Student: The target is a DUF5678 domain-containing protein: MTKFERLNSVLGYEFDRYVMEHPDFAEKIPPGAIVVLQMEGEDAFNKWARNIAELHRGKDEPILFVQVKGLRPPKSRLIRPVISKSA

The starting minibinder is: SLEEELEEYAKDPDADDEFMYVFLELLEEVIDEAEKEGLATVDNFADALLGRMSQLMQDKLKRILEEREKRAEEAGYKPIDPMFDTILEKLQ

Computed backbone of the complex, before any changes:
């Protein structure tokens, strides 16, 4: 269960970046909505996230479920690595 | 170490994303260690995490989390993150 908190934090950080980079997507978010990320194939996490959102929801706060297919695979951040001899 | 990398990025005013990615790796390590010890609560994770961070790291984390809350408010949505909420509360 505790790994769900970490996944939720990762998804939340990436969601914030996506919203900042995509103003047309940001305009679709209802004002005041509680955003709950759901990830395809992560049924246990998705159930956990829904439960946490209900526990933290205020009376008149709508919940917006955002479905994602996943995270892009990590790629090397090395810029033009060069093999050199010896060490 | 993760702590050394985190401190280095804490000193760099243009490295907020790098700081946060290393921070999330440190969080994973703390969670894994706490789960092995049967101490898997958000409060214990936050205490263990902050205990491994210098004041400079904690100050930067606080600023980043506060800025994220402000941006979400300006964009009109409310994220749910009990871990970050607990950490931010403890940083007050």
């Amino acid at each position: 269960m505790t790994k769900f908190e970490r996944l939720n934090s990762v998804l939340g950080y990436e969601f914030d970046r996506y919203v900042m980079e995509h103003p047309d997507f940001a305009e679709k978010i209802p004002p005041g909505a509680i955003v709950v990320l759901q990830m395809e194939g992560e049924d246990a996490f998705n159930k956990w996230a829904r439960n946490i959102a209900e526990l933290h929801r205020g009376k008149d706060e709508p919940i917006l479920f955002v479905q994602v297919k996943g995270l892009r695979p990590p790629k090397s951040r090395l810029i033009r690595p060069v093999i050199s001899k010896s060490a | 170490s993760l702590e050394e990398e985190l401190e280095e990025y804490a000193k760099d005013p243009d490295a907020d994303d790098e700081f946060m990615y290393v921070f999330l790796e440190l969080l994973e390590e703390v969670i894994d260690e706490a789960e092995k010890e049967g101490l898997a609560t958000v409060d214990n994770f936050a205490d263990a995490l902050l205990g491994r961070m210098s004041q400079l790291m904690q100050d930067k984390l606080k600023r980043i989390l506060e800025e994220r809350e402000k941006r979400a408010e300006e964009a009109g949505y409310k994220p749910i993150d009990p871990m970050f909420d607990t950490i931010l509360e403890k940083l007050q």

Every structure and outcome here is a model-based prediction, untested by experiment.

In the first trial, do valine in place of the binder's Gly76 and tyrosine in place of Lys78 improve binding?

Tutor: No, they make predicted binding worse. Both are loop positions, but neither design docks reliably, so contacts cannot say why. The start remains the template, the best design so far.

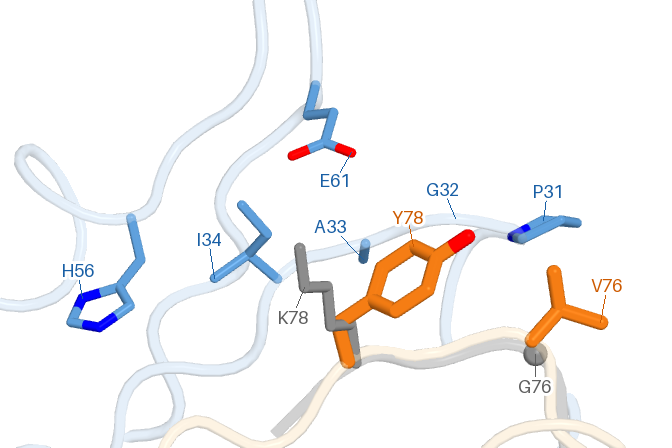
Valine at 76 and tyrosine at 78 (orange, old side chains gray), with target residues including Gly32, Ile34 and Glu61 (blue). Dashes in these pictures mark polar contacts in a single prediction; the description keeps to bonds found in a majority of the models.

Student: I'm curious whether isoleucine in place of Gly76 holds the target more firmly than the template does.

Tutor: No, less firmly, the prediction says. Placement is still uncertain, though the loop may need glycine's flexibility, which both valine and isoleucine restrict.

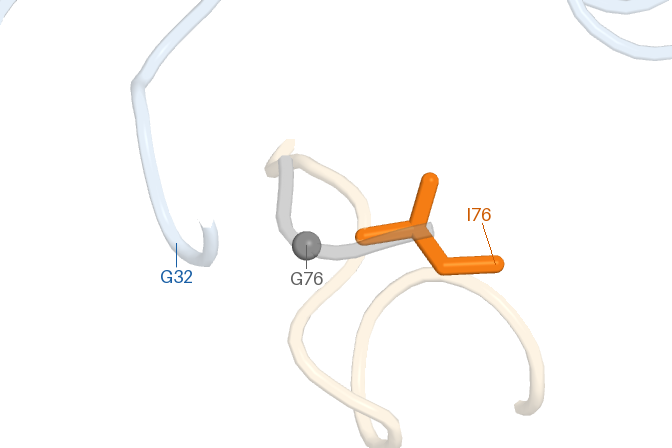
Isoleucine in place of Gly76, with the target's Gly32.

Student: Verdict on glutamine in place of Phe45?

Tutor: Neutral, as modelled, so it is not kept. Helix 3 trades an aromatic ring for a polar amide, with no dependable complex to interpret.

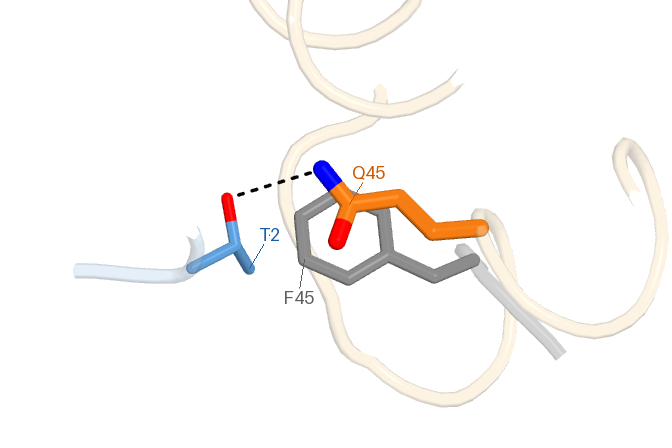
Glutamine in place of Phe45, with the target's Thr2.

Student: Judge valine in place of Lys78 with asparagine in place of Asp81: does binding drop?

Tutor: Yes, predicted binding drops. Both mutations remove a loop charge, but docking remains unresolved and neither can be singled out.

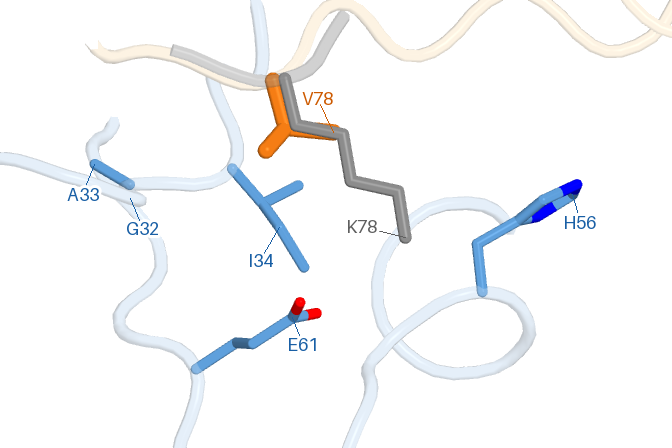
Valine in place of Lys78, with the target's Ala33, Ile34 and Glu61.

Student: Predict how threonine in place of Asp17 and glutamate in place of Asp81 affect complex formation.

Tutor: It is predicted to be disfavoured. Helix 2 loses an acid and the loop gets a longer one; without a settled structure, the cause is unclear.

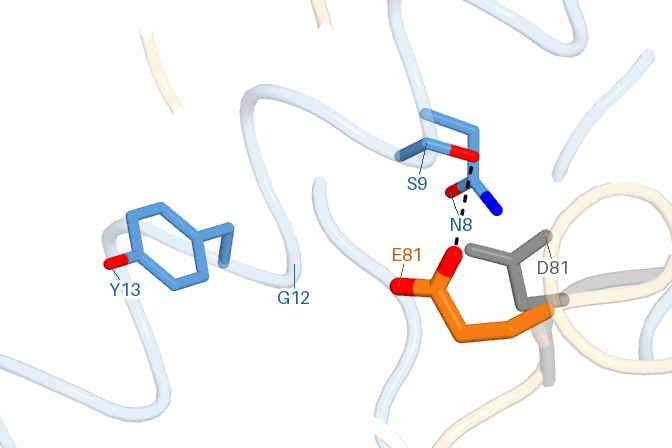
Glutamate in place of Asp81, with the target's Asn8, Ser9 and Tyr13.

Student: Are threonine in place of Val42 and phenylalanine in place of Arg71 predicted to strengthen or weaken binding?

Tutor: Predicted to strengthen it greatly, and this becomes the template. The binder now adopts a well-defined placement. Phe71, in helix 4, rests against the target's Val19 and Met20, while Thr42, in helix 3, only grazes the target's Glu5. An aromatic ring plausibly suits that hydrophobic patch better than charged arginine, though the trial does not separate the mutations.

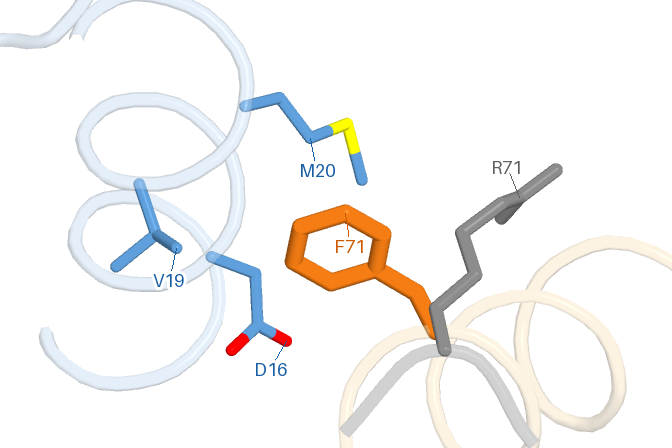
Phenylalanine in place of Arg71, with the target's Asp16, Val19 and Met20.

Student: Do arginine in place of Leu24 and proline in place of Glu25 improve binding?

Tutor: No, they make predicted binding far worse. In the template's helix 2, Leu24 lies against the target's Val10 and makes a backbone hydrogen bond to its Arg6, which Glu25 merely brushes. The variant no longer docks convincingly. Arginine may put charge on a nonpolar contact, and proline may distort the helix; either could be responsible.

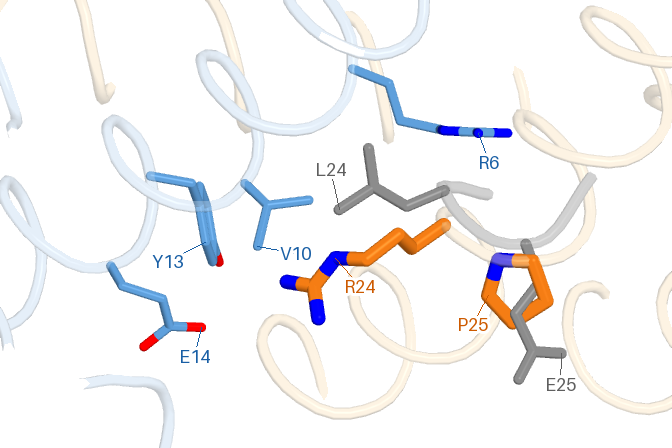
Arginine at 24 and proline at 25, with the target's Arg6, Val10, Tyr13 and Glu14.

Student: I'd appreciate your insight: does phenylalanine in place of Lys78 leave the target bound more firmly?

Tutor: No, less firmly in the model. Either residue makes backbone hydrogen bonds with the target's Ala33 and Val35 and touches its Ile34. The ring adds contact with the target's Gly32 but forfeits lysine's salt bridge to its Glu61, suggesting that charge matters more here than bulk.

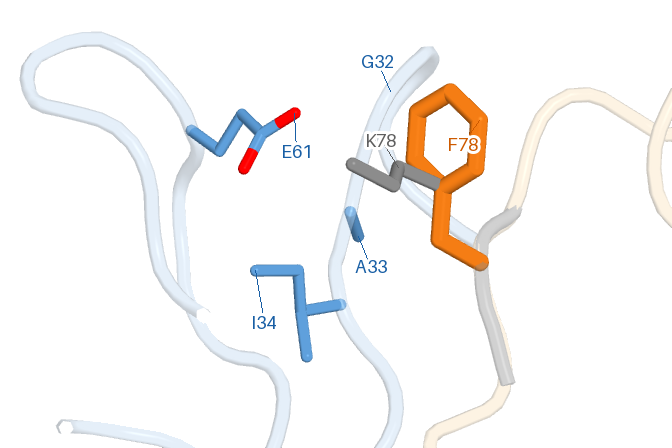
Phenylalanine in place of Lys78, with the target's Gly32, Ala33, Ile34 and Glu61.

Student: Verdict on leucine in place of Phe84?

Tutor: Detrimental, by prediction. Phe84, in helix 5, presses against the target's Ser9, which the smaller leucine scarcely reaches. Contacts also shift elsewhere: binder Glu18 gains a salt bridge to target Arg77, while binder Tyr21 loses its hydrogen bond to target Arg17. The cost may not be purely local.

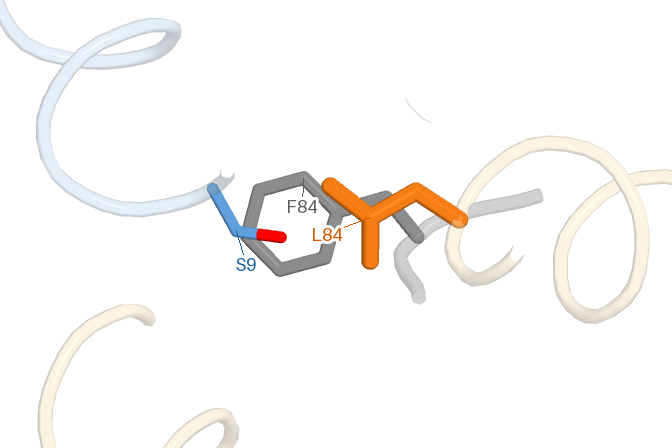
Leucine in place of Phe84, with the target's Ser9.

Student: Judge phenylalanine in place of Pro79: does binding drop?

Tutor: No, predicted binding climbs sharply, giving a new template. The loop's proline has no lasting contact with the target, whereas phenylalanine settles against the target's Asn8, Gly12 and Leu37. Glycine has no side chain, so it probably leaves a hollow on the target helix that the ring fills.

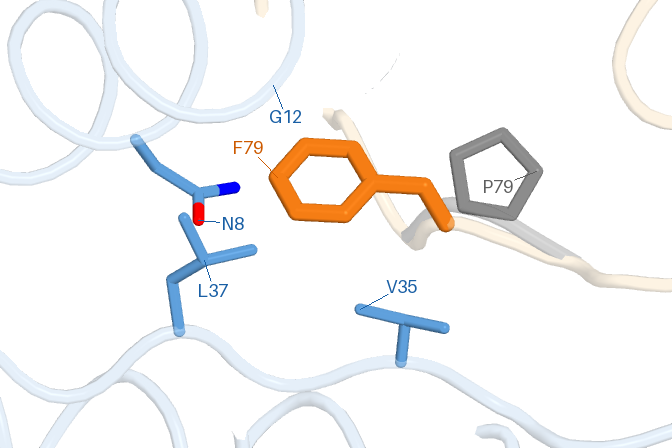
Phenylalanine in place of Pro79, with the target's Asn8, Gly12, Val35 and Leu37.

Student: Predict the outcome of asparagine in place of Ile80 with glutamine in place of Met83.

Tutor: Complex formation is predicted to be strongly disfavoured. Ile80, in the loop, nestles against the target's Ile34, Ile52 and His56; asparagine keeps His56 and a backbone hydrogen bond to target Asn8, but loses both isoleucines. In helix 5, glutamine exchanges methionine's contact with target Arg6 for a hydrogen bond to target Ser9. Lost nonpolar packing is a likely cause, at either position or both.

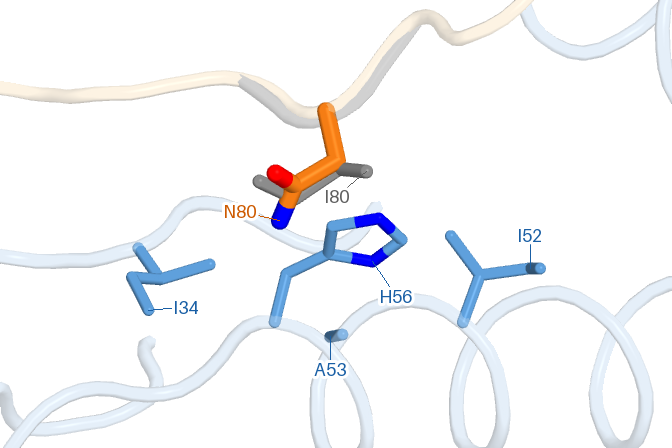
Asparagine in place of Ile80, with the target's Ile34, Ile52 and His56.

Student: Is valine in place of Met83 predicted to strengthen or weaken binding?

Tutor: Predicted to weaken it greatly. Methionine spans the target's Glu5 and Arg6, while valine reaches only Glu5, and binder Asp32 loses its salt bridge to target Lys3. Being hydrophobic seems insufficient: length probably matters, and beta-branched valine is also less comfortable in a helix.

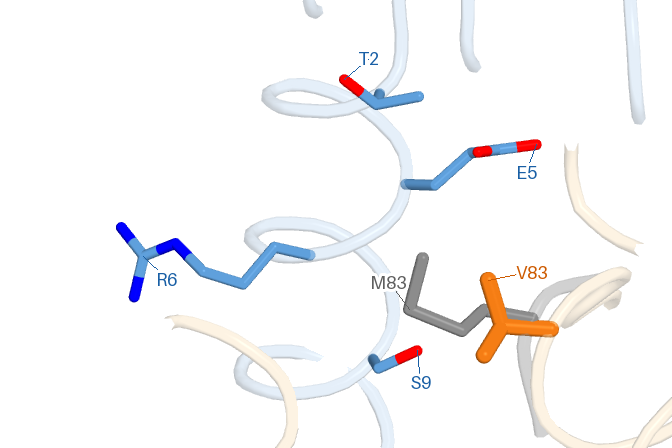
Valine in place of Met83, with the target's Thr2, Glu5, Arg6 and Ser9.

Student: Do lysine in place of Arg68 and methionine in place of Ile80 improve binding?

Tutor: No, the prediction is roughly neutral, and the template stays. Methionine preserves isoleucine's contacts. In helix 4, lysine touches the target's Tyr13 and Asp16 but lacks arginine's salt bridge to that aspartate and its hydrogen bond to the target's Gly12 backbone. Both mutations may be tolerated, or their effects may cancel.

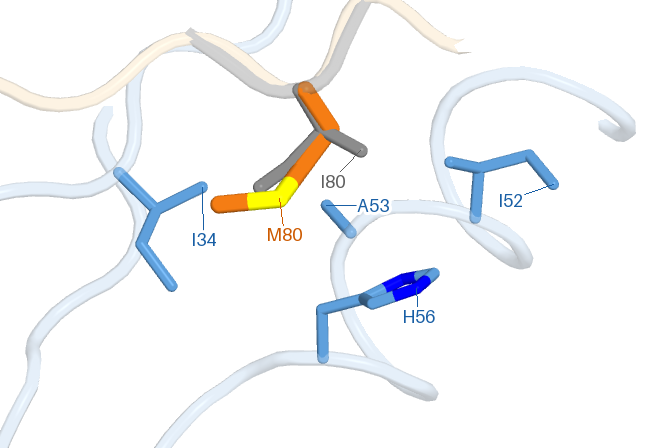
Methionine in place of Ile80, with the target's Ile34, Ile52 and His56.

Student: I'm curious whether glycine in place of Thr42 and leucine in place of Phe79 hold the target more firmly.

Tutor: No, less firmly, as computed. In this template Thr42 hydrogen-bonds to the target's Glu5, a link glycine loses. Leucine stays on the target's Gly12 but meets its Phe15 and Val35 instead of Asn8 and Leu37. A poorer fit, the missing bond or a looser helix could each contribute.

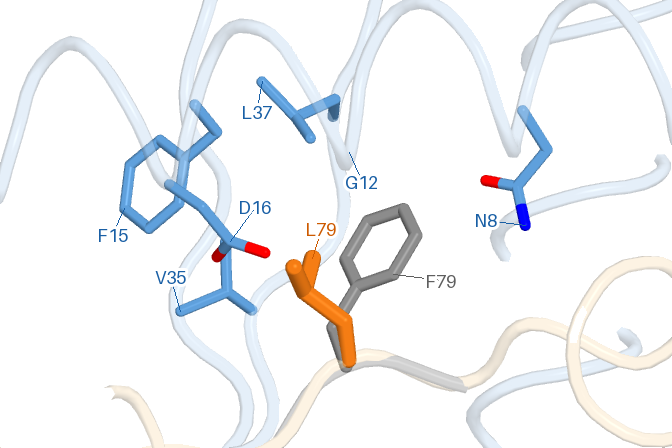
Leucine in place of Phe79, with the target's Gly12, Phe15, Val35 and Leu37.

Student: Verdict on asparagine in place of Phe79?

Tutor: Detrimental in the model. Asparagine hydrogen-bonds to the target's Asp16 but gives up the ring's contacts with its Asn8, Gly12 and Leu37. A polar bond, competing with water, apparently cannot repay that packing.

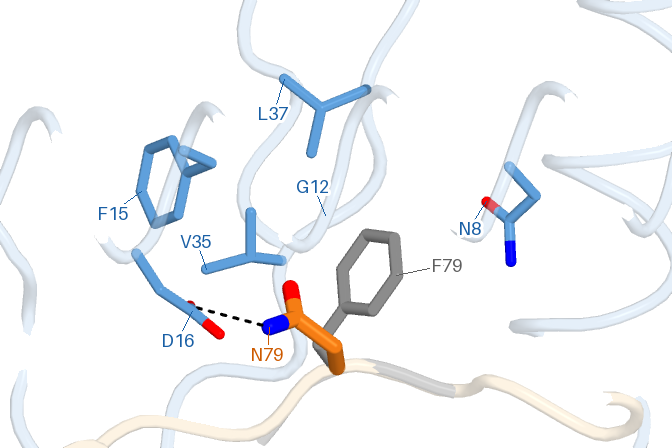
Asparagine in place of Phe79, with the target's Asn8, Gly12, Asp16 and Leu37.

Student: Judge glycine in place of Asp17 with valine in place of Ile80: does binding drop?

Tutor: No, predicted binding holds about steady, and the template is unchanged. Glycine loses aspartate's hydrogen bond to target Tyr13 and salt bridge to target Arg17. Valine lets go of the target's Ile34 but retains its Ile52 and His56. The lost contacts appear dispensable, at least in this combination.

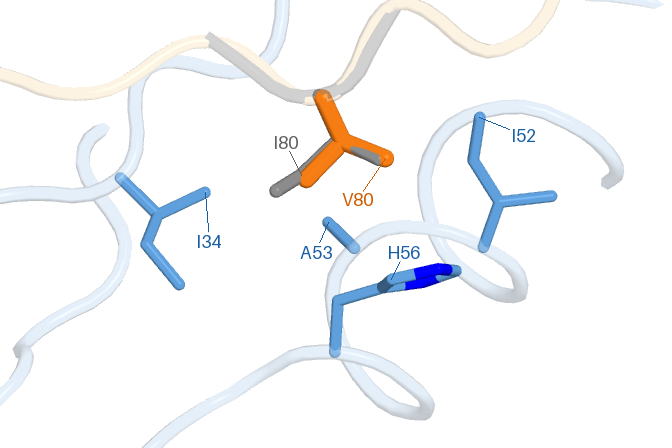
Valine in place of Ile80, with the target's Ile34, Ile52 and His56.

Student: Predict the outcome of valine in place of Phe45 with glutamine in place of Ala72.

Tutor: Complex formation is predicted to be favoured, and both are kept. Valine touches the target's Thr2, as phenylalanine does. In helix 4, alanine has no stable partner, whereas glutamine reaches the target's Asp16 and hydrogen-bonds to it. That bond may help, but neither mutation is isolated, and other contacts shift: binder Glu18 gains a salt bridge to target Arg77, and binder Met83 leaves target Arg6.

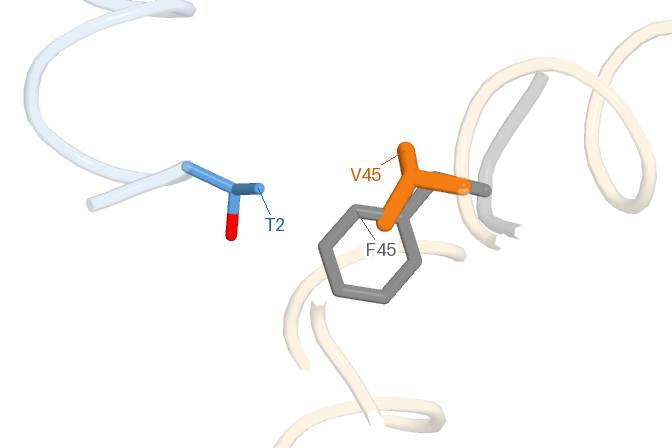
Valine in place of Phe45, with the target's Thr2.

Student: Which design ranks best overall?

Tutor: That last variant, predicted to bind far better than the start. It carries Thr42, Val45, Phe71, Gln72 and Phe79: SLEEELEEYAKDPDADDEFMYVFLELLEEVIDEAEKEGLATTDNVADALLGRMSQLMQDKLKRILEEREKFQEEAGYKFIDPMFDTILEKLQ

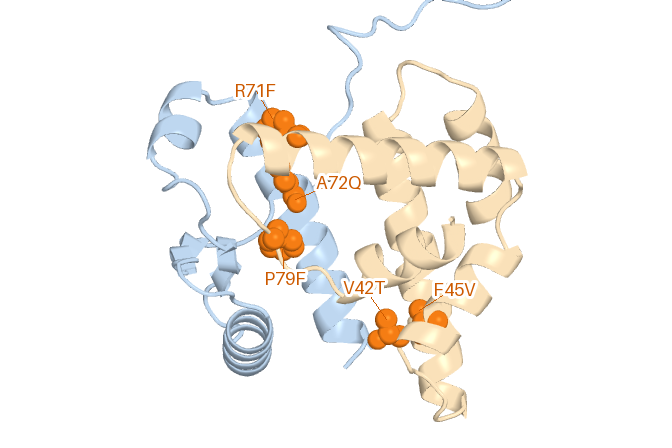
The final complex, target pale blue and binder pale orange, with side chains that differ from the start as orange spheres.

Student: What does this target want from a binder?

Tutor: The predictions favour nonpolar anchors bordered by polar partners. The clearest case is phenylalanine at binder position 79, over the target's Gly12 and Leu37. Phe71 on the target's Val19 and Met20 looks valuable too, though its evidence is shared with Thr42.

The binder's loop does best with glycine at 76, lysine at 78 facing target Glu61, and a hydrophobic residue at 80, where isoleucine, methionine and valine all seem acceptable. Helix 5 prefers long methionine at 83 and bulky phenylalanine at 84. Around these, binder Leu24 covers target Val10, Thr42 bonds to target Glu5, and Arg68 and Gln72 engage target Asp16.

The predictions argue against branched residues at 76, losing the charge at 78, and shrinking 79, 83 or 84. Paired mutations also caution against a polar residue at 80, replacing Asp81, and arginine at 24 with proline at 25.